A binder for this ArsR/SmtB family transcription factor from Candidatus Magnetobacterium casensis faces an awkward chemical problem. The site spreads over helices, strands and loops, mixing arginines and lysine with acids, amides and hydrophobic side chains. Burying such polar groups costs them water, and the binder has to offer something in return.

The target: MKSIGKKIELLRVVAHPVRVKILEELSRGVKCVSDLEKFLEISQPNISQHLTLLRNHDVINYYVDGRLKCYFLVDPIIPDLLELLNREYDEALPAPKCCPVKNNDCKLKNKKE

The starting antibody Fv: VH: QVQLVQSGAEVKKPGASVKVSCKASGYTFTDYFMHWVRQAPGQGLEWIGKISTLLGKTHFNQKFEDRATLTVDRSTSTVYMELSSLRSEDTAVYYCAKDHEDTMDYWGQGTTVTVSS VL: DIQMTQSPSSLSASVGDRVTITCRTSGNVEVLVAWYQQKPGKAPKLLIYNTDNLEDAVPSRFSGSGSGTDYTLTISSLQPEDFATYYCQHEFQHLWTFGGGTKVEIK

A model of the two together, with the target as the first chain:
Amino acid sequence: MKSIGKKIELLRVVAHPVRVKILEELSRGVKCVSDLEKFLEISQPNISQHLTLLRNHDVINYYVDGRLKCYFLVDPIIPDLLELLNREYDEALPAPKCCPVKNNDCKLKNKKE
Amino acid sequence: QVQLVQSGAEVKKPGASVKVSCKASGYTFTDYFMHWVRQAPGQGLEWIGKISTLLGKTHFNQKFEDRATLTVDRSTSTVYMELSSLRSEDTAVYYCAKDHEDTMDYWGQGTTVTVSS
Amino acid sequence: DIQMTQSPSSLSASVGDRVTITCRTSGNVEVLVAWYQQKPGKAPKLLIYNTDNLEDAVPSRFSGSGSGTDYTLTISSLQPEDFATYYCQHEFQHLWTFGGGTKVEIK
Repeated sequence: MKSIGKKIELLRVVAHPVRVKILEELSRGVKCVSDLEKFLEISQPNISQHLTLLRNHDVINYYVDGRLKCYFLVDPIIPDLLELLNREYDEALPAPKCCPVKNNDCKLKNKKE
Repeated sequence: QVQLVQSGAEVKKPGASVKVSCKASGYTFTDYFMHWVRQAPGQGLEWIGKISTLLGKTHFNQKFEDRATLTVDRSTSTVYMELSSLRSEDTAVYYCAKDHEDTMDYWGQGTTVTVSS
Repeated sequence: DIQMTQSPSSLSASVGDRVTITCRTSGNVEVLVAWYQQKPGKAPKLLIYNTDNLEDAVPSRFSGSGSGTDYTLTISSLQPEDFATYYCQHEFQHLWTFGGGTKVEIK
């Protein structure tokens, strides 16, 4: 089981729109920087630096083929995390009706309507 | 205007420790790892290690793993390198350097550490 | 560990000369090489990354090439400001290695 510190580290390293899109593309197979630029359809000035950040935190890695860095996923949590991020929920959790510590305050909550 | 500004020169005796600071400005501090590299007089460059400024994760040259400690203070955009159990062969200029796409694109001015009895 | 052997350790050249510096790796794994310039009393400056990509604001007379175990930095027409020490560097699995350096001196 990961410590709370390691859980937060993972969340922080993934938490960026470009990095999530990179991880989604890599979940479909090995990609080079030019592949990622093509699939994201936007020239990202720092796409290589996002790859470097992900790799330095052991989320992804690459091998070299000629002049190309060919990237792939390393951390096995990533496919599951991406699946969770893509789930849709219809409603928020129910809101509490009143504060249990202020038991009389719950009864005094007025409505005006 | 990326800048890396290091603390001043240090003179230490064998067996002591030294802590060098590197304050970064001009870029998003947490987006890039920070490296430490040293250079003994008349010698080449020697990589010590790197630290995530976002998360504090470190990687070290095995030679230094027992004696080097890298830390980060995100509130001041500052990275620290501490080297313990100093020996005369630790006399060197110590540089911090910003990671850029698995290279080192900006370097601090260097901090001279002299270890002598 | 993948070592880098840089050669020559020093060379003498005149303004206008073509200069070639080599780095050789000890492993059989392909790497990407960076090149740095260092002048006396100064921090190193990045010139080349990913073996043959020129860093911004670096003059076009500098070029990098190589593959496999052999990598080169070339200065096509040496200028007075190019007299310096040059270092190659690679990274493999989070381990960073510099070559021993090549001092380029005025003839």

All structures and binding effects here are computed, with none measured. H: and L: mark the antibody's heavy and light chains, each numbered sequentially, and unprefixed residues belong to the target. Each mutant is built on and compared with the working design, the best so far.

## Mutant 1

What is the expected binding outcome of H:Ser52Asn/H:Glu101Met/L:Gln93Leu?

Prediction: Probably much diminished binding. In the working design, H:Ser52 hydrogen-bonds to His57, H:Glu101 rests against Ser48, and L:Gln93 grazes Arg55. The mutant finds no reliable pose, so the responsible edit is unclear.

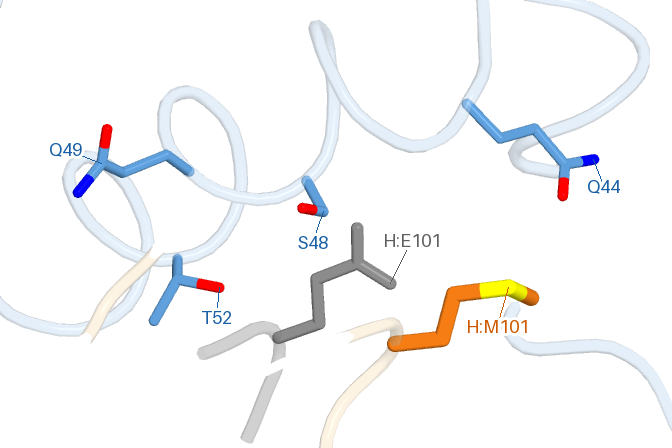
H:Glu101Met near Ser48 and Gln49, with the old side chain gray, the new one orange and target residues blue. These views use one predicted model apiece and draw its polar contacts as dashes; the description keeps to bonds found in a majority of the models.

## Mutant 2

What's L:Glu91Asp likely to do to binding?

Prediction: Likely very little. The shorter acid in CDR-L3 keeps the salt bridge to Arg55 but loses the hydrogen bond to Tyr62, suggesting that this bond is dispensable. The working design keeps glutamate.

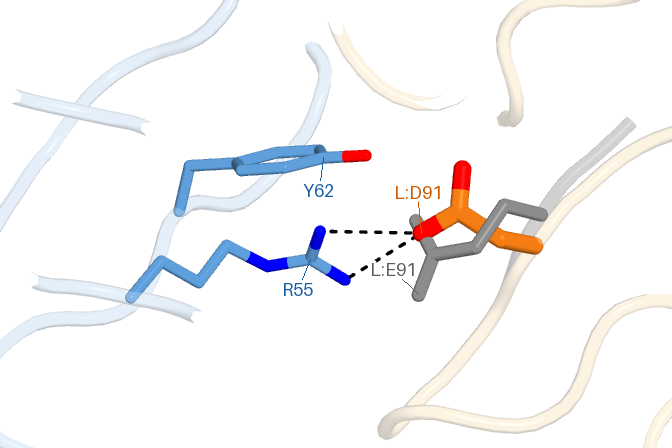
L:Glu91Asp with Arg55 and Tyr62.

## Mutant 3

Does H:Leu54Glu/H:Asp102Glu/L:Val31Trp increase binding, decrease it or leave it unchanged?

Prediction: Increased binding. H:Leu54 had no lasting contact, whereas glutamate pairs with Arg19 and leans on Leu53. H:Glu102 preserves the aspartate's salt bridges to Arg55 and Lys69. L:Val31 only brushed Val64, while tryptophan lies against Arg67, a good partner for a broad aromatic ring.

These gains may outweigh losses elsewhere, including the H:Lys57 salt bridge to Asp58, though no edit earns individual credit. This becomes the working design.

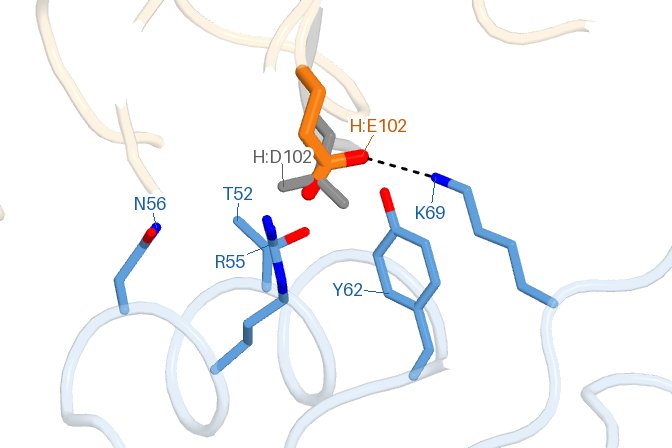
H:Asp102Glu with Arg55 and Lys69.

## Mutant 4

What does H:Glu102Leu/L:Glu30Gln/L:Asn53Thr do to affinity?

Prediction: Lowers it sharply. L:Glu30 sat against Val64 and L:Asn53 skimmed Arg67, but the likeliest culprit is in CDR-H3, where leucine cannot replace the H:Glu102 salt bridges to Arg55 and Lys69. With no dependable pose for the mutant, that remains an inference.

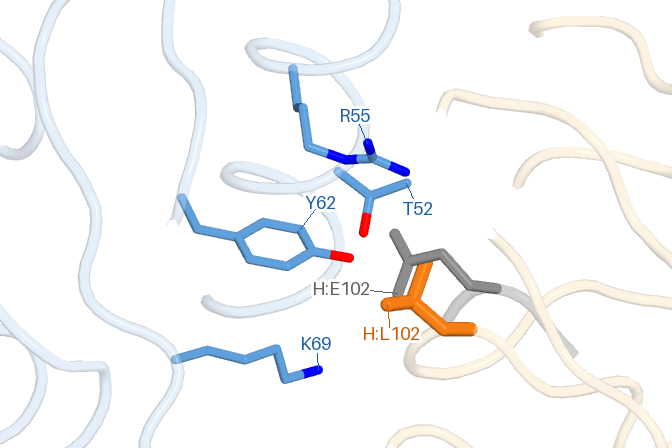
H:Glu102Leu near Arg55 and Lys69.

## Mutant 5

What should we expect from H:Lys57His/L:Trp31Gln/L:Gln93Trp?

Prediction: Probably far weaker binding. The edits remove a lysine that pairs with Glu9, take the ring off Arg67, and add bulk at the edge of Arg55. Any could hurt, and the modelled complex is too uncertain to say which.

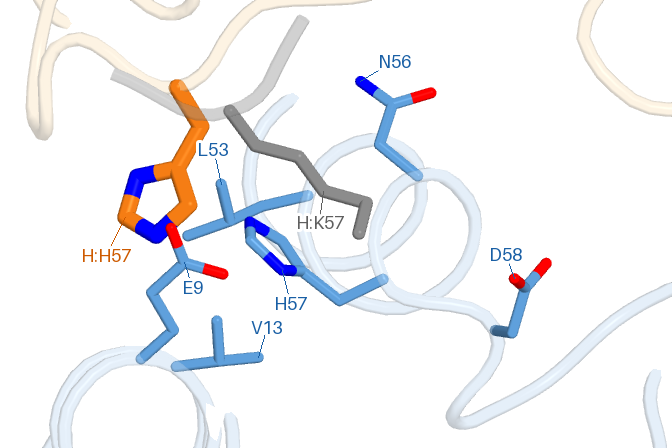
H:Lys57His near Glu9, Asn56 and His57.

## Mutant 6

How is H:Phe33Leu likely to affect binding?

Prediction: Likely enhance it. Phenylalanine in CDR-H1 packed against Asn56, and leucine reaches both Asn56 and Thr52. A smaller, flexible hydrophobic side chain plausibly fits this helix surface better than a rigid ring. The edit acts alone here, and it joins the working design.

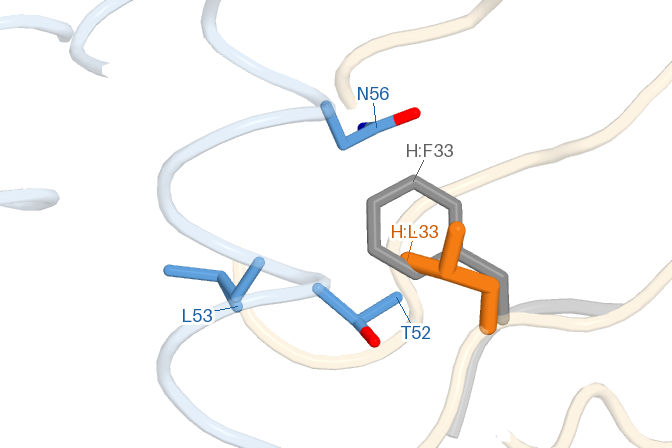
H:Phe33Leu with Thr52 and Asn56.

## Mutant 7

Is binding increased, decreased or unchanged by H:Glu54Leu/H:Leu55Val/L:Glu30Gln?

Prediction: Increased. Restoring H:Leu54 gives up the Arg19 salt bridge but keeps contact with Leu53, a natural hydrophobic partner. H:Val55 holds on to Arg12 and Val13, trading Leu53 and His57 for Glu9. L:Gln30 meets Val64 as glutamate did, perhaps at a lower cost in shed water.

The contributions cannot be separated, but the Arg19 pairing is evidently optional. All three edits carry forward.

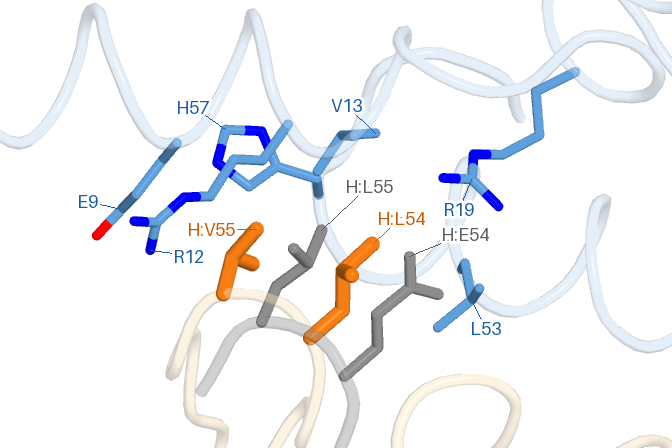
H:Leu55Val and H:Glu54Leu with Glu9, Arg12, Val13, Arg19 and Leu53.

## Mutant 8

What happens to affinity with H:Ser52Thr/L:Asn50Phe/L:Asp52Glu?

Prediction: It falls steeply. H:Thr52 gains a hydrogen bond to His57, where serine was making only glancing contacts, and L:Glu52 retains the Arg67 salt bridge. L:Phe50, however, replaces a backbone hydrogen bond with Arg67 by simple packing. That may matter, as may H:Leu33 slipping off Thr52 and H:Val55 off Val13.

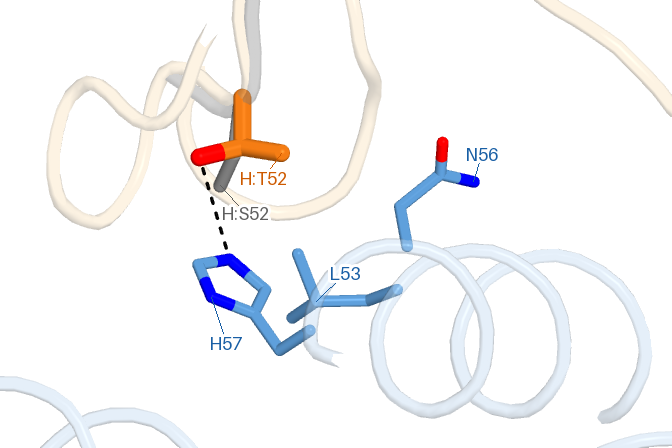
H:Ser52Thr with Leu53, Asn56 and His57.

## Mutant 9

What is the expected outcome of L:His94Tyr?

Prediction: Probably diminished binding. Like histidine, tyrosine packs against Arg55 and Asn56 and hydrogen-bonds to Asp58, and it even adds a bond to the Arg55 backbone. H:His59 loses its packing on Asn56, but the contacts do not clearly explain the decline.

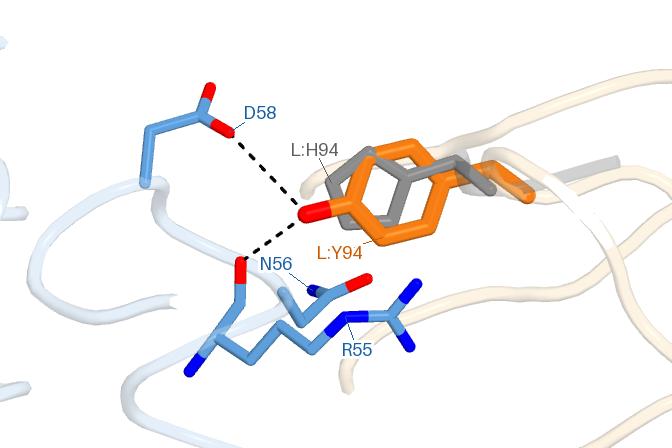
L:His94Tyr with Arg55, Asn56 and Asp58.

## Mutant 10

What's H:Leu33Glu/L:Thr51Val/L:Asp52Tyr likely to do?

Prediction: Likely weaken binding greatly. H:Glu33 hydrogen-bonds to Asn56 but abandons Thr52. L:Tyr52 still touches Arg67, without the aspartate's salt bridge, and L:Val51 loses threonine's faint contact there. Placing a charge at a packing position while breaking an ion pair could account for the drop.

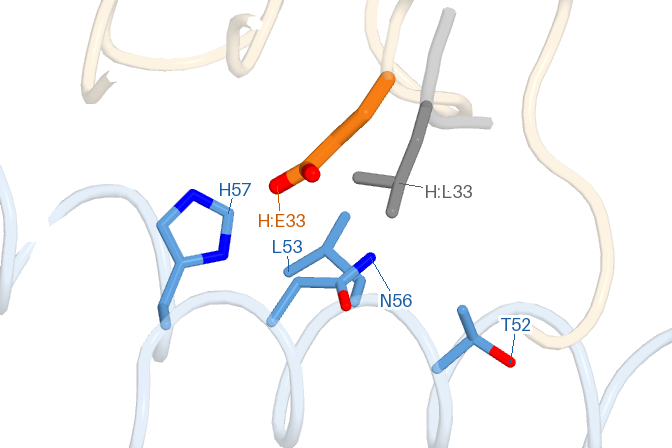
H:Leu33Glu with Thr52 and Asn56.

## Mutant 11

Does H:Val55Leu/H:Lys57Ser/L:Glu91Asp increase binding, decrease it or leave it unchanged?

Prediction: Greatly decreased binding, with no trustworthy pose. H:Leu55 was present in earlier working designs, and L:Asp91 was tolerated alone. Suspicion therefore falls on shortening H:Lys57, which lay against His57, although the combination could be responsible.

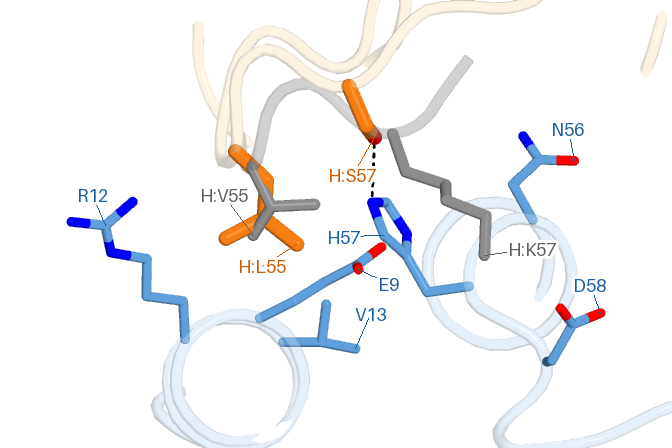
H:Val55Leu and H:Lys57Ser near Glu9, Arg12, Val13 and His57.

## Mutant 12

What does H:Val55Tyr/L:Asp52Tyr/L:Glu91Asp do to affinity?

Prediction: Lowers it drastically. H:Tyr55 may crowd valine's place against Glu9, Arg12 and Val13. L:Tyr52 again removes the charge facing Arg67, and the acid facing Arg55 is shortened. No convincing complex emerges to test these explanations.

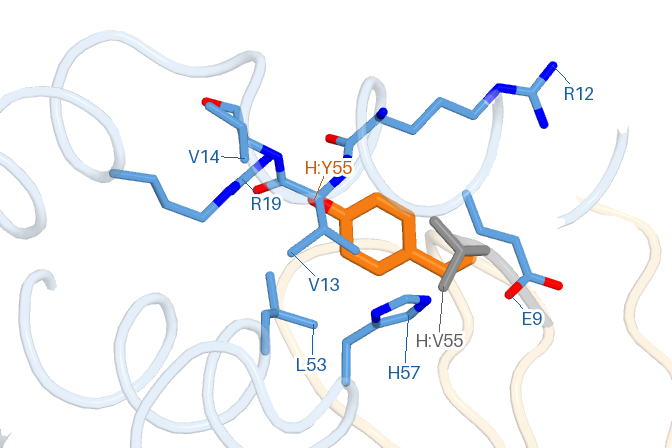
H:Val55Tyr laid onto the working design's pose, near Glu9, Arg12 and Val13.

## Mutant 13

What should we expect from H:Leu54Phe/H:Val55Leu/L:Asn53Ala?

Prediction: Probably weaker binding. H:Phe54 stays on Leu53, H:Leu55 exchanges Val13 for His57, and L:Ala53 drops a marginal contact with Arg67. Elsewhere, L:Trp31 leaves Gly66 and Arg67. The bulkier CDR-H2 may shift the antibody, at a cost that new H:Lys57 salt bridges to Glu9 and Asp58 do not repay.

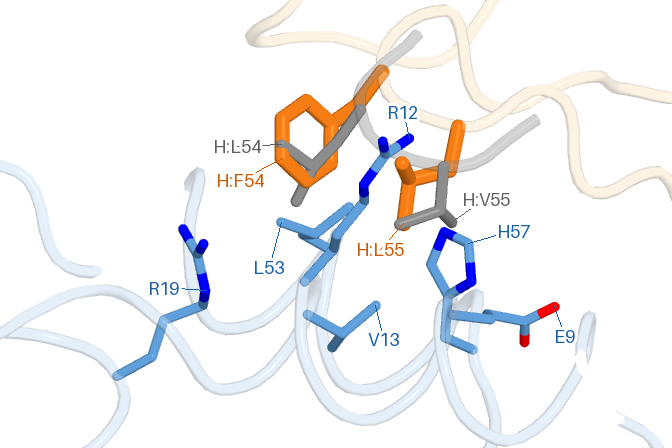
H:Val55Leu and H:Leu54Phe with Arg12, Val13, Leu53 and His57.

## Mutant 14

How is H:Tyr32His/H:Val55Glu/L:His94Glu likely to affect binding?

Prediction: Likely diminish it severely. H:Tyr32 had hydrogen-bonded to Gln49, H:Val55 sat beside Glu9, and L:His94 bonded to Asp58. Both new glutamates could therefore face like charges, though the mutant's pose is too doubtful to confirm repulsion.

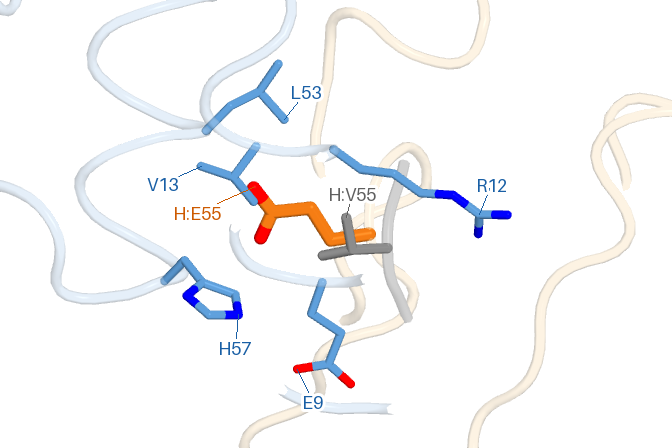
H:Val55Glu laid onto the working design's pose, near Glu9, Arg12 and Val13.

## Mutant 15

Is binding increased, decreased or unchanged by H:Asp31Glu/H:Asp99Asn/L:His94Gly?

Prediction: About unchanged. H:Glu31 keeps the hydrogen bond to Gln49 while its packing moves to His50, and H:Asn99 remains marginal at Thr52. L:Gly94 surrenders histidine's packing and its Asp58 bond, and H:Glu102 loses Arg55. New pairings of H:Ser52 with His57 and H:Lys57 with Asp58 may compensate. The working design stands.

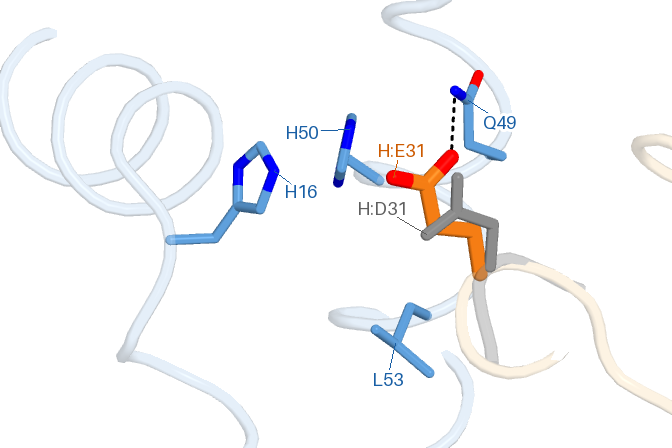
H:Asp31Glu with Gln49 and His50.

## What the target wants

The best design is mutant 7, predicted to bind far better than the start, with moderate confidence in its interface. Its net edits are H:Phe33Leu/H:Leu55Val/H:Asp102Glu/L:Glu30Gln/L:Val31Trp.

Its sequence: VH: QVQLVQSGAEVKKPGASVKVSCKASGYTFTDYLMHWVRQAPGQGLEWIGKISTLVGKTHFNQKFEDRATLTVDRSTSTVYMELSSLRSEDTAVYYCAKDHEETMDYWGQGTTVTVSS VL: DIQMTQSPSSLSASVGDRVTITCRTSGNVQWLVAWYQQKPGKAPKLLIYNTDNLEDAVPSRFSGSGSGTDYTLTISSLQPEDFATYYCQHEFQHLWTFGGGTKVEIK

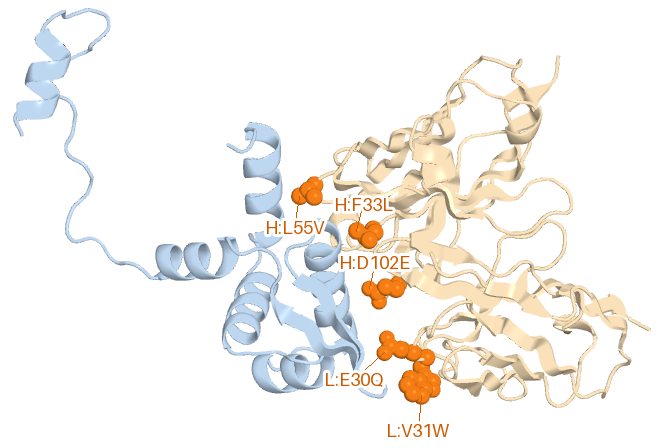
The final complex, with the target pale blue, the binder pale orange and side chains that differ from the start as orange spheres.

The predictions favor acids facing the target's basic cluster: H:Glu102 at Arg55 and Lys69, either acid at L:91 for Arg55, and L:Asp52 at Arg67. Around Arg67, the best design also places the L:Trp31 ring and a backbone hydrogen bond involving L:Asn50.

On the helices, they favor modest aliphatic side chains: H:Leu33 on Thr52 and Asn56, H:Leu54 on Leu53, and H:Val55 against Glu9, Arg12 and Val13. H:Lys57 lies against His57, while H:Asp31 and H:Tyr32 supply hydrogen bonds to Gln49.

They disfavor tyrosine at L:94, despite its extra hydrogen bond. Less certainly, because these edits came in combinations, they argue against removing the charge at H:102 or L:52, replacing H:Lys57, and putting an aromatic ring or an acid at H:55.